The target is Regulator of ribonuclease activity B domain-containing protein.

Target sequence: MSEHLMVFPDRDDADRIAEDLRDEGFTEVRVVREALAGEDDSEDHEWAVHVREDMVADESTAVAQGLRERFAALAEEHDGWYDPDPTTRA

Starting binder: SEYEFLKELAEEVIRAIEEEEDKEEIVRRARERIKRLKDKRLKLKAIIYLYALLKAPDSEDAIELIRELIEEIEREEEEEEAQ

This is the structural model for those sequences.
């Protein structure tokens, strides 16, 4: 089981990307509103797209690297970023 | 069957790579065709391999990735028949 996290400043981008991934067959895709560290109750939030998949078992393969690079590029295209190890995001 | 459909598509992708077509266009066309797949695991597997194709350093590695996809599809087909 691998977990992927993409973070976006724009909610519409996060929602559209999550829907596109679900259409591709990713079944464990969640969009979560994230409060920035030190942020009060403003409307300025980040939008996290969590993806879990069990299709790529060997993280050292070209396929696994291609998937991570795809998600990183997708996040960067929308002024976001990609975290390949979301368990370190507390 | 959807297994046969995806295997045929994968072979078409290999031929397109051998003919040195643009990889981004190959992936775009293949992605449009797999949208009709109903089996979500087959669809996801195809998508993952197609995007790995874009990152392959040359045509030989790209073809090898797609042949691996075909082997995976054949393995899944055999497993389903055994049940």
């Amino acid at each position: 089981m691998s977990e992927h996290l993409m973070v976006f400043p724009d909610r519409d981008d996060a929602d559209r990307i999550a829907e596109d991934l679900r259409d591709e067959g990713f079944t464990e895709v969640r969009v979560v509103r994230e409060a920035l560290a030190g942020e009060d109750d403003s409307e300025d939030h980040e939008w996290a797209v969590h993806v879990r998949e069990d299709m790529v078992a060997d993280e050292s393969t070209a396929v696994a690297q291609g998937l991570r690079e795809r998600f990183a590029a997708l996040a960067e295209e929308h002024d976001g970023w990609y975290d390949p190890d979301p368990t370190t995001r507390a | 069957s959807e297994y046969e459909f995806l295997k045929e598509l994968a072979e078409e992708v290999i031929r397109a790579i051998e003919e040195e077509e643009d990889k981004e266009e190959i992936v775009r066309r293949a992605r449009e065709r797999i949208k009709r797949l109903k089996d979500k695991r087959l669809k996801l597997k195809a998508i993952i391999y197609l995007y790995a194709l874009l990152k392959a350093p040359d045509s030989e590695d790209a073809i090898e990735l797609i042949r691996e996809l075909i082997e995976e599809i054949e393995r899944e087909e055999e497993e389903e028949e055994a049940q």

All structures and binding outcomes here are predicted from computer models of the complex, not measured.

## Mutant 1

Problem: Binder R31, in helix 2, forms a salt bridge with target E24. In helix 3, R41 pairs with target D54 and touches M55, while A52 meets target V63. What do R31Q, R41F and A52R do?

Solution: The mutant scores far below the starting design, with no reliable pose. Lost salt bridges or crowding at V63 could be responsible.

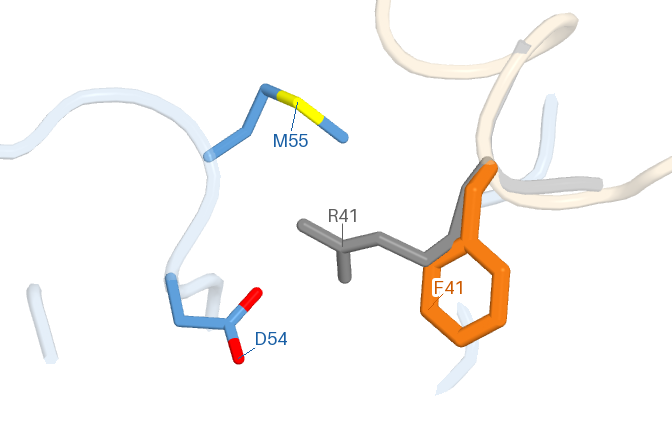
R41F beside target D54 and M55, overlaid on the earlier pose, with old side chains gray, new ones orange and target residues blue. Only one of the repeated predictions is pictured each time, with dashes for its possible hydrogen bonds; the text follows the consensus of the predictions, so the two can differ.

## Mutant 2

Problem: In helix 3, Y49 rests on target V63 and Y51 on target R70. How do Y49W and Y51E fare?

Solution: They are computed to be highly unfavorable, and placement becomes uncertain. Tryptophan may be too bulky, or glutamate may not replace the ring's packing.

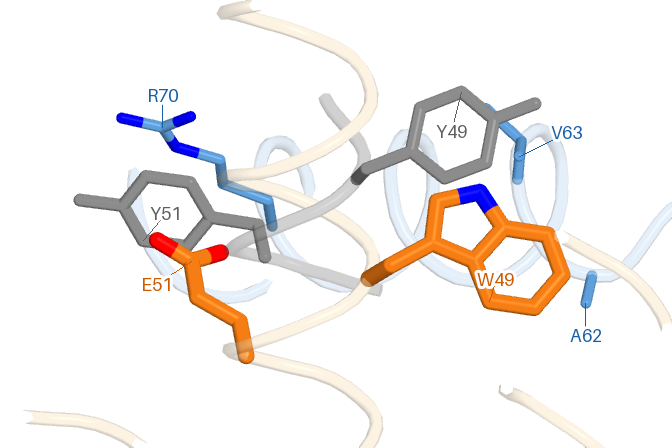
Y49W and Y51E with target A62, V63 and R70.

## Mutant 3

Problem: R41E reverses the charge facing target D54, and L65Y enlarges a helix 4 residue grazing target A62 and V63. What follows?

Solution: The pair is predicted to destabilize the complex greatly. Y65 packs on A62, while E41 keeps M55 but loses the salt bridge, plausibly the costly step.

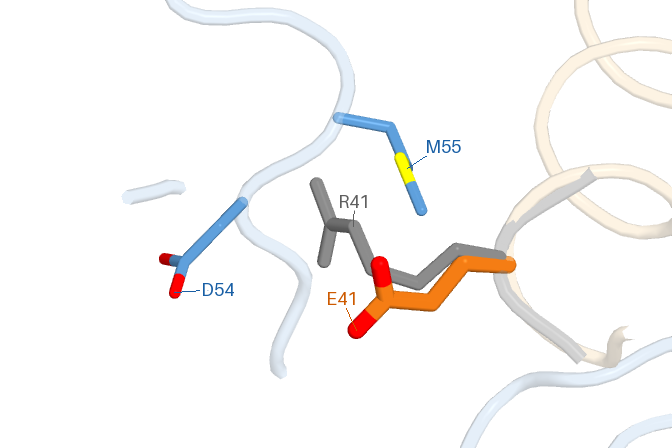
R41E with target D54 and M55.

## Mutant 4

Problem: K45, in helix 3, lies against target M55. Does K45R matter?

Solution: It scores level with the starting design and is not kept. Arginine preserves both the charge and the M55 contact.

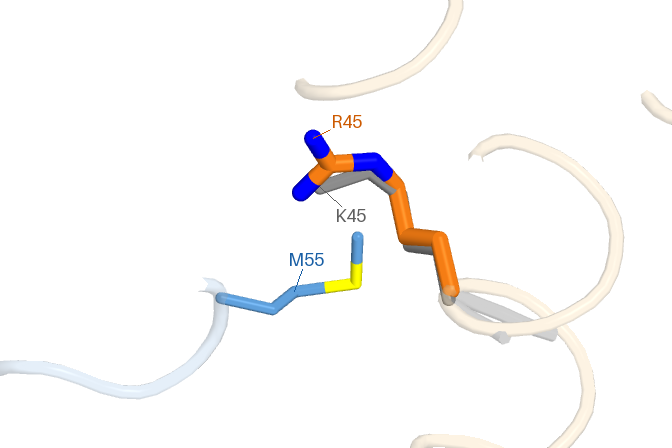
K45R with target M55.

## Mutant 5

Problem: Helix 3's L44 covers target G25, F26 and M55, and its backbone hydrogen-bonds to E24. What if L44G joins R41K and Y51L, which face target D54 and R70?

Solution: The result is computed to be very unfavorable, without a trustworthy pose. Glycine removes hydrophobic packing and can loosen a helix, though any of the changes may contribute.

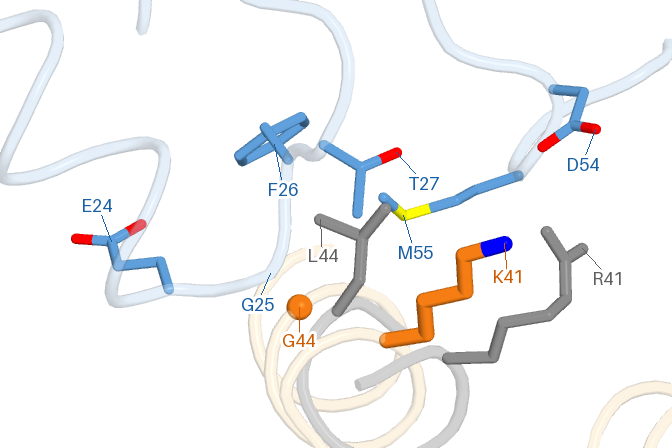
L44G and R41K with target E24, G25, F26, D54 and M55.

## Mutant 6

Problem: Along helix 3, K43 hydrogen-bonds to target D23's backbone, I48 touches target M55, V56 and V63, and K55 meets target E69. What do K43G, I48F and K55S bring?

Solution: The predicted effect is neutral, so none is kept. G43 loses steady contact, F48 additionally reaches target F26, E53 and L67, and S55 hydrogen-bonds to E69. Gains and losses may cancel.

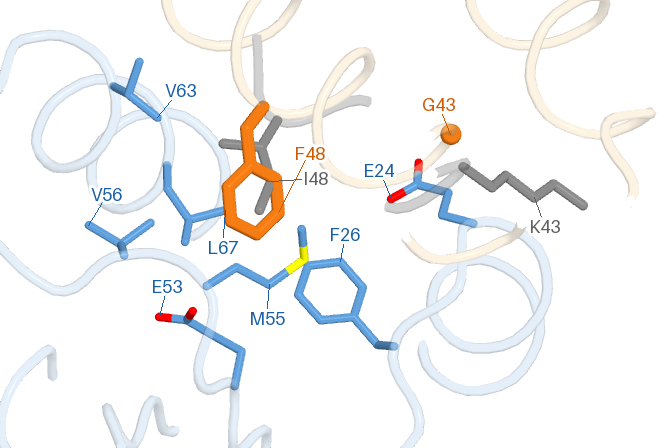
I48F and K43G with target E24, F26, M55, V56, V63 and L67.

## Mutant 7

Problem: R41I replaces the partner of target D54, and L44F puts a ring where leucine meets target G25, F26 and M55. How does this score?

Solution: It scores far below the starting design, and its position is unresolved. Isoleucine cannot form the salt bridge, and phenylalanine may fit poorly.

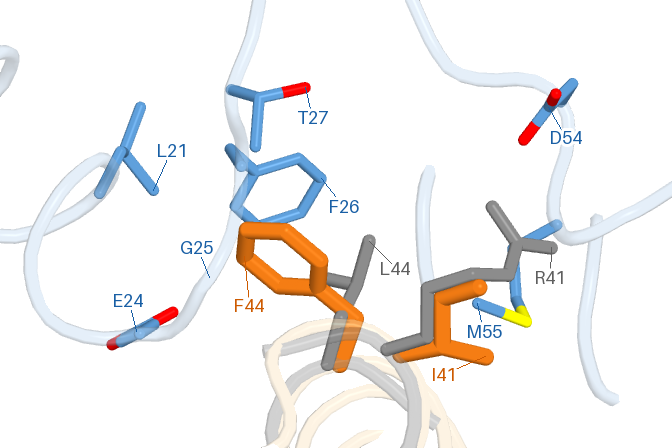
L44F and R41I, overlaid on the earlier pose, with target G25, F26, D54 and M55.

## Mutant 8

Problem: R41Q removes the charge facing target D54, and Y51F removes a hydroxyl from the ring on target R70. What happens?

Solution: The mutant is computed to be unfavorable. F51 still rests on R70, but Q41 loses D54 and only brushes M55, making it the likelier cause.

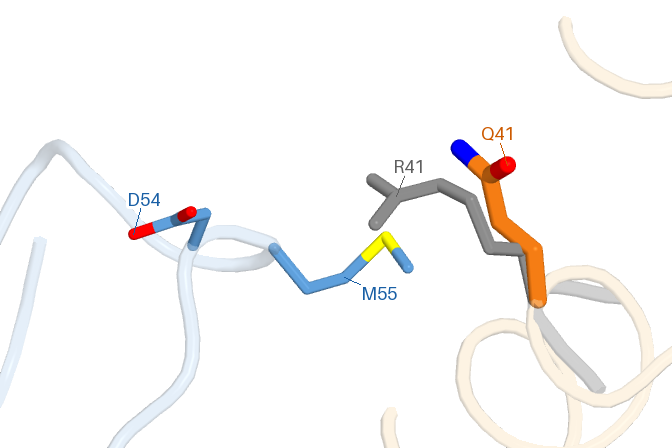
R41Q with target D54 and M55.

## Mutant 9

Problem: A52 touches target V63, and binder L65 skims A62 and V63. What comes of A52D with L65Y?

Solution: Strong destabilization is predicted, with no dependable pose. A charge against hydrophobic V63 is probably costly, although L65Y could share the blame.

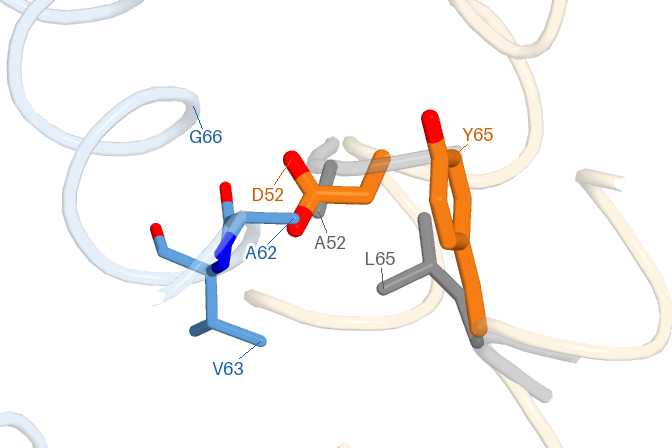
A52D and L65Y with target A62, V63 and G66.

## Mutant 10

Problem: K43 contacts target D23 and E24, and L44 lies on target G25, F26 and M55. How do K43E and L44Y compare?

Solution: They score far below the starting design, and the model cannot place the binder confidently. The acidic neighbors may repel glutamate, or tyrosine may crowd the loop.

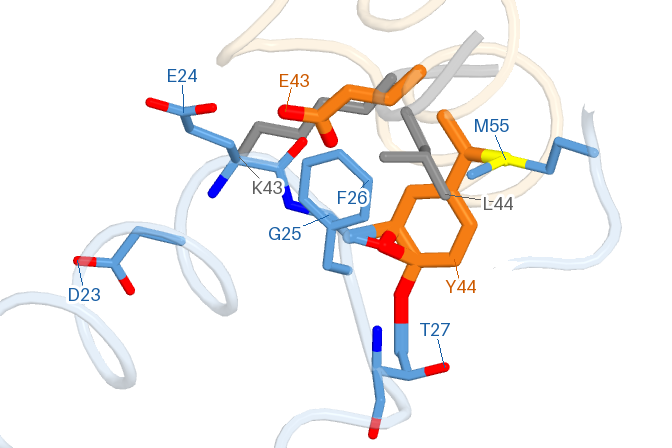
L44Y and K43E with target D23, E24, G25, F26 and M55.

## Mutant 11

Problem: K43L replaces the lysine bonded to target D23, and K55E reverses the charge beside target E69. What is the effect?

Solution: The pair is predicted to stabilize the complex, giving the best design so far. L43 only grazes E24, while E55 forms a salt bridge with target R70 despite nearby E69. Binder I48, Y51 and A52 gain contacts with target F26, L67 and G66, respectively. Closer seating of helix 3 may explain the gain.

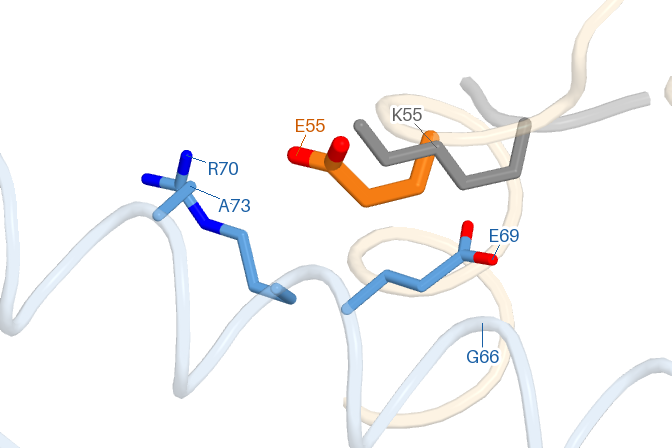
K55E with target G66, E69, R70 and A73.

## Mutant 12

Problem: K45 touches target M55, I48 covers target F26, M55, V56 and L67, and E55 pairs with target R70. What do K45R, I48L and E55I do?

Solution: This mutant scores above the best design so far and replaces it. R45 keeps M55, and L48 trades F26 for V63. I55 gives up the salt bridge and lies along target Q65, G66 and E69. Better nonpolar fit or relief of repulsion from E69 may help, since K45R alone was neutral earlier.

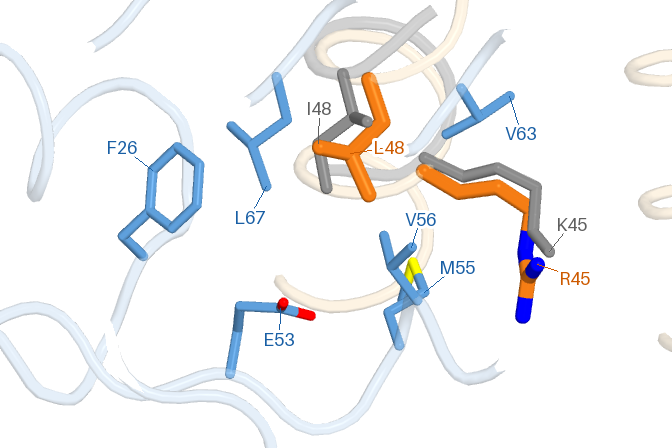
I48L and K45R with target F26, M55, V56, V63 and L67.

## Mutant 13

Problem: Y49 rests on target V63. What does Y49L do alone?

Solution: It is computed to be highly unfavorable against the best design so far, leaving the pose in doubt. Hydrophobicity alone seems insufficient, and tyrosine's particular shape may matter.

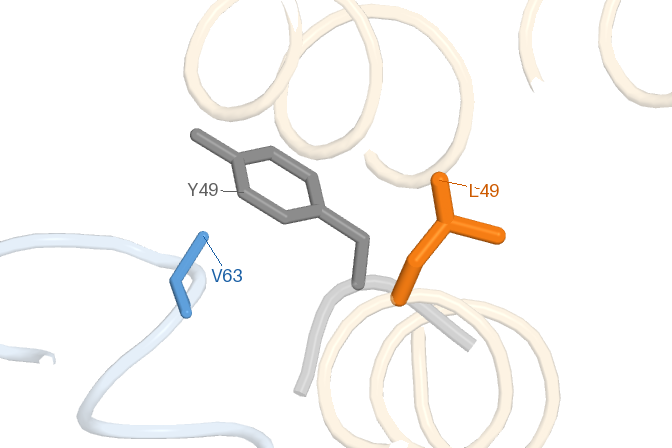
Y49L with target V63.

## Mutant 14

Problem: I47, in helix 3, lies against target E24. How does I47T fare?

Solution: It is predicted to stabilize the complex and is carried forward. T47 keeps the contact and adds a hydrogen bond to E24's backbone, the likely benefit. Binder K40 also gains target T27, and Y51 gains F26, while L48 loses V56.

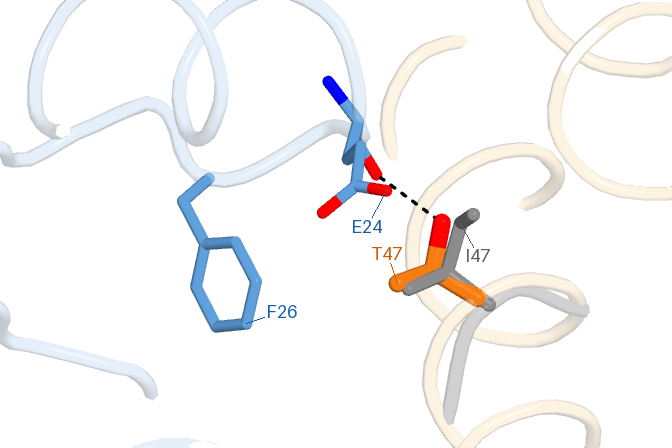
I47T with target E24 and F26.

## Mutant 15

Problem: Helix 3's K40 touches target T27, and L43 touches target E24 and G25. What about K40Q with L43K?

Solution: The mutant scores about even with the best design so far and is not kept. Q40 retains T27, and K43 regains the hydrogen bond to target D23, which suggests that bond is optional.

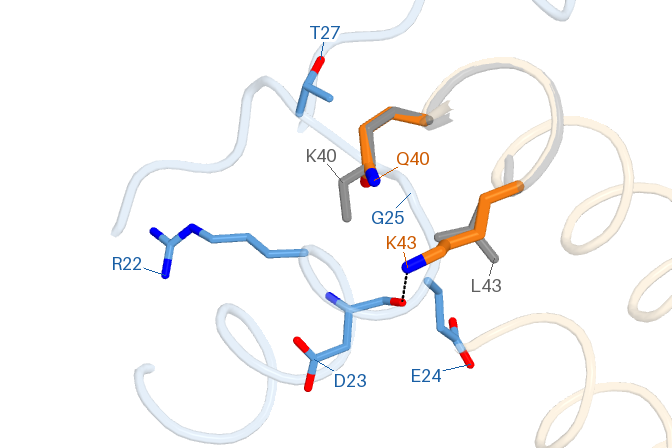
L43K and K40Q with target D23, E24, G25 and T27.

## Mutant 16

Problem: R41 pairs with target D54 and rests on M55. What does R41S do by itself?

Solution: The change is computed to be unfavorable. Serine loses D54 and scarcely reaches M55, so arginine's charge and length probably both count.

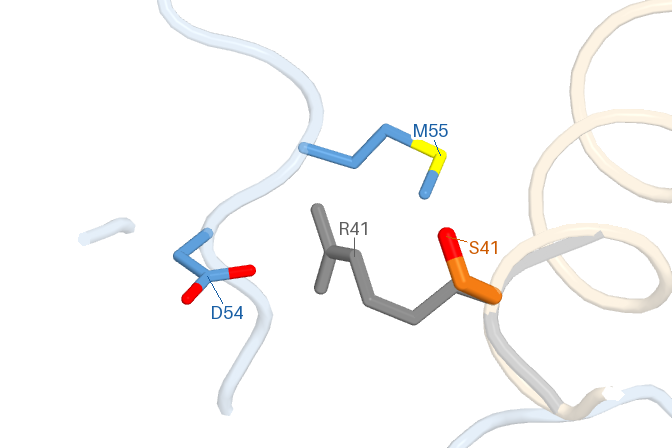
R41S with target D54 and M55.

## Mutant 17

Problem: R45 touches target M55, and binder I55 lies along target Q65, G66 and E69. How do R45Y and I55V score?

Solution: They score below the best design so far. Both positions keep their partners and L48 regains target V56, so the contacts do not explain the drop.

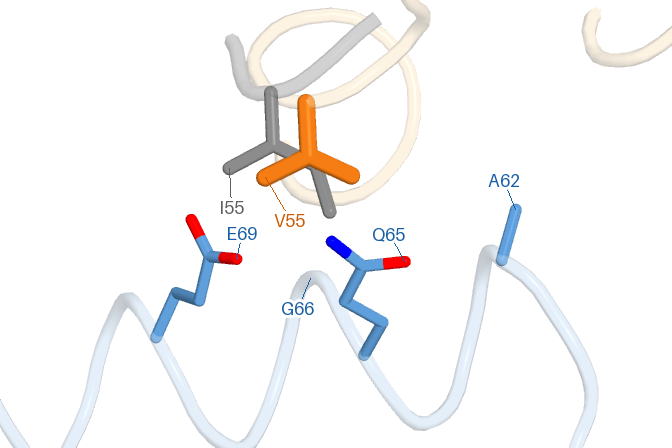
I55V with target A62, Q65, G66 and E69.

## Mutant 18

Problem: K40 touches target T27, and R41 contacts target D54 and M55. What follows from K40R and R41G?

Solution: Destabilization is predicted. R40 shifts to target G25 and hydrogen-bonds to R22's backbone, apparently too little to offset G41 losing D54 and most contact with M55.

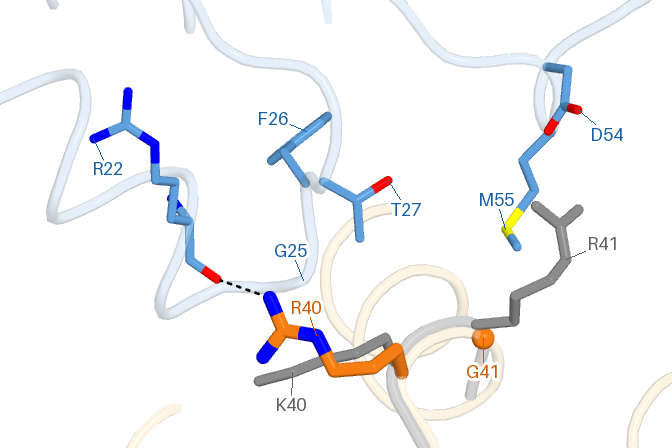
K40R and R41G with target R22, G25, T27, D54 and M55.

## What the target wants

Mutant 14 is the best overall, scoring far above the start with a confidently modeled interface. It carries K43L, K45R, I47T, I48L and K55I.

Final binder: SEYEFLKELAEEVIRAIEEEEDKEEIVRRARERIKRLKDKRLLLRATLYLYALLIAPDSEDAIELIRELIEEIEREEEEEEAQ

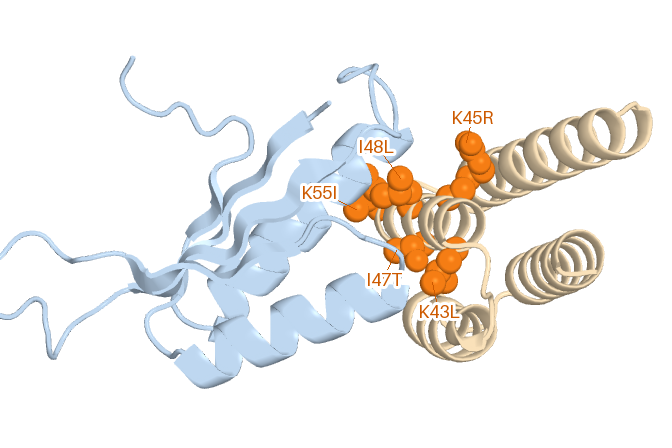
The final complex, with the target pale blue, the binder pale orange and changed side chains as orange spheres.

The predictions favor an interface carried by binder helix 3. The clearest preferences, each tested alone, are arginine at 41 for target D54 and M55, threonine at 47 for target E24's backbone, and tyrosine at 49 against target V63.

Evidence from combined changes is less certain. It favors leucines at binder 44 and 48 over the hydrophobic patch around target M55, a small alanine at 52, and isoleucine at 55 along the target helix. Binder Y51, which hydrogen-bonds to target E24 and touches F26, G66, L67 and R70, is worth keeping, as is R31's salt bridge with E24. Binder 40 and 43 appear more tolerant, and 45 accepts lysine or arginine.

The predictions discourage replacing R41 or Y49. More tentatively, they argue against glycine or aromatic rings at binder 44, a charge at 52, and tyrosine at 65.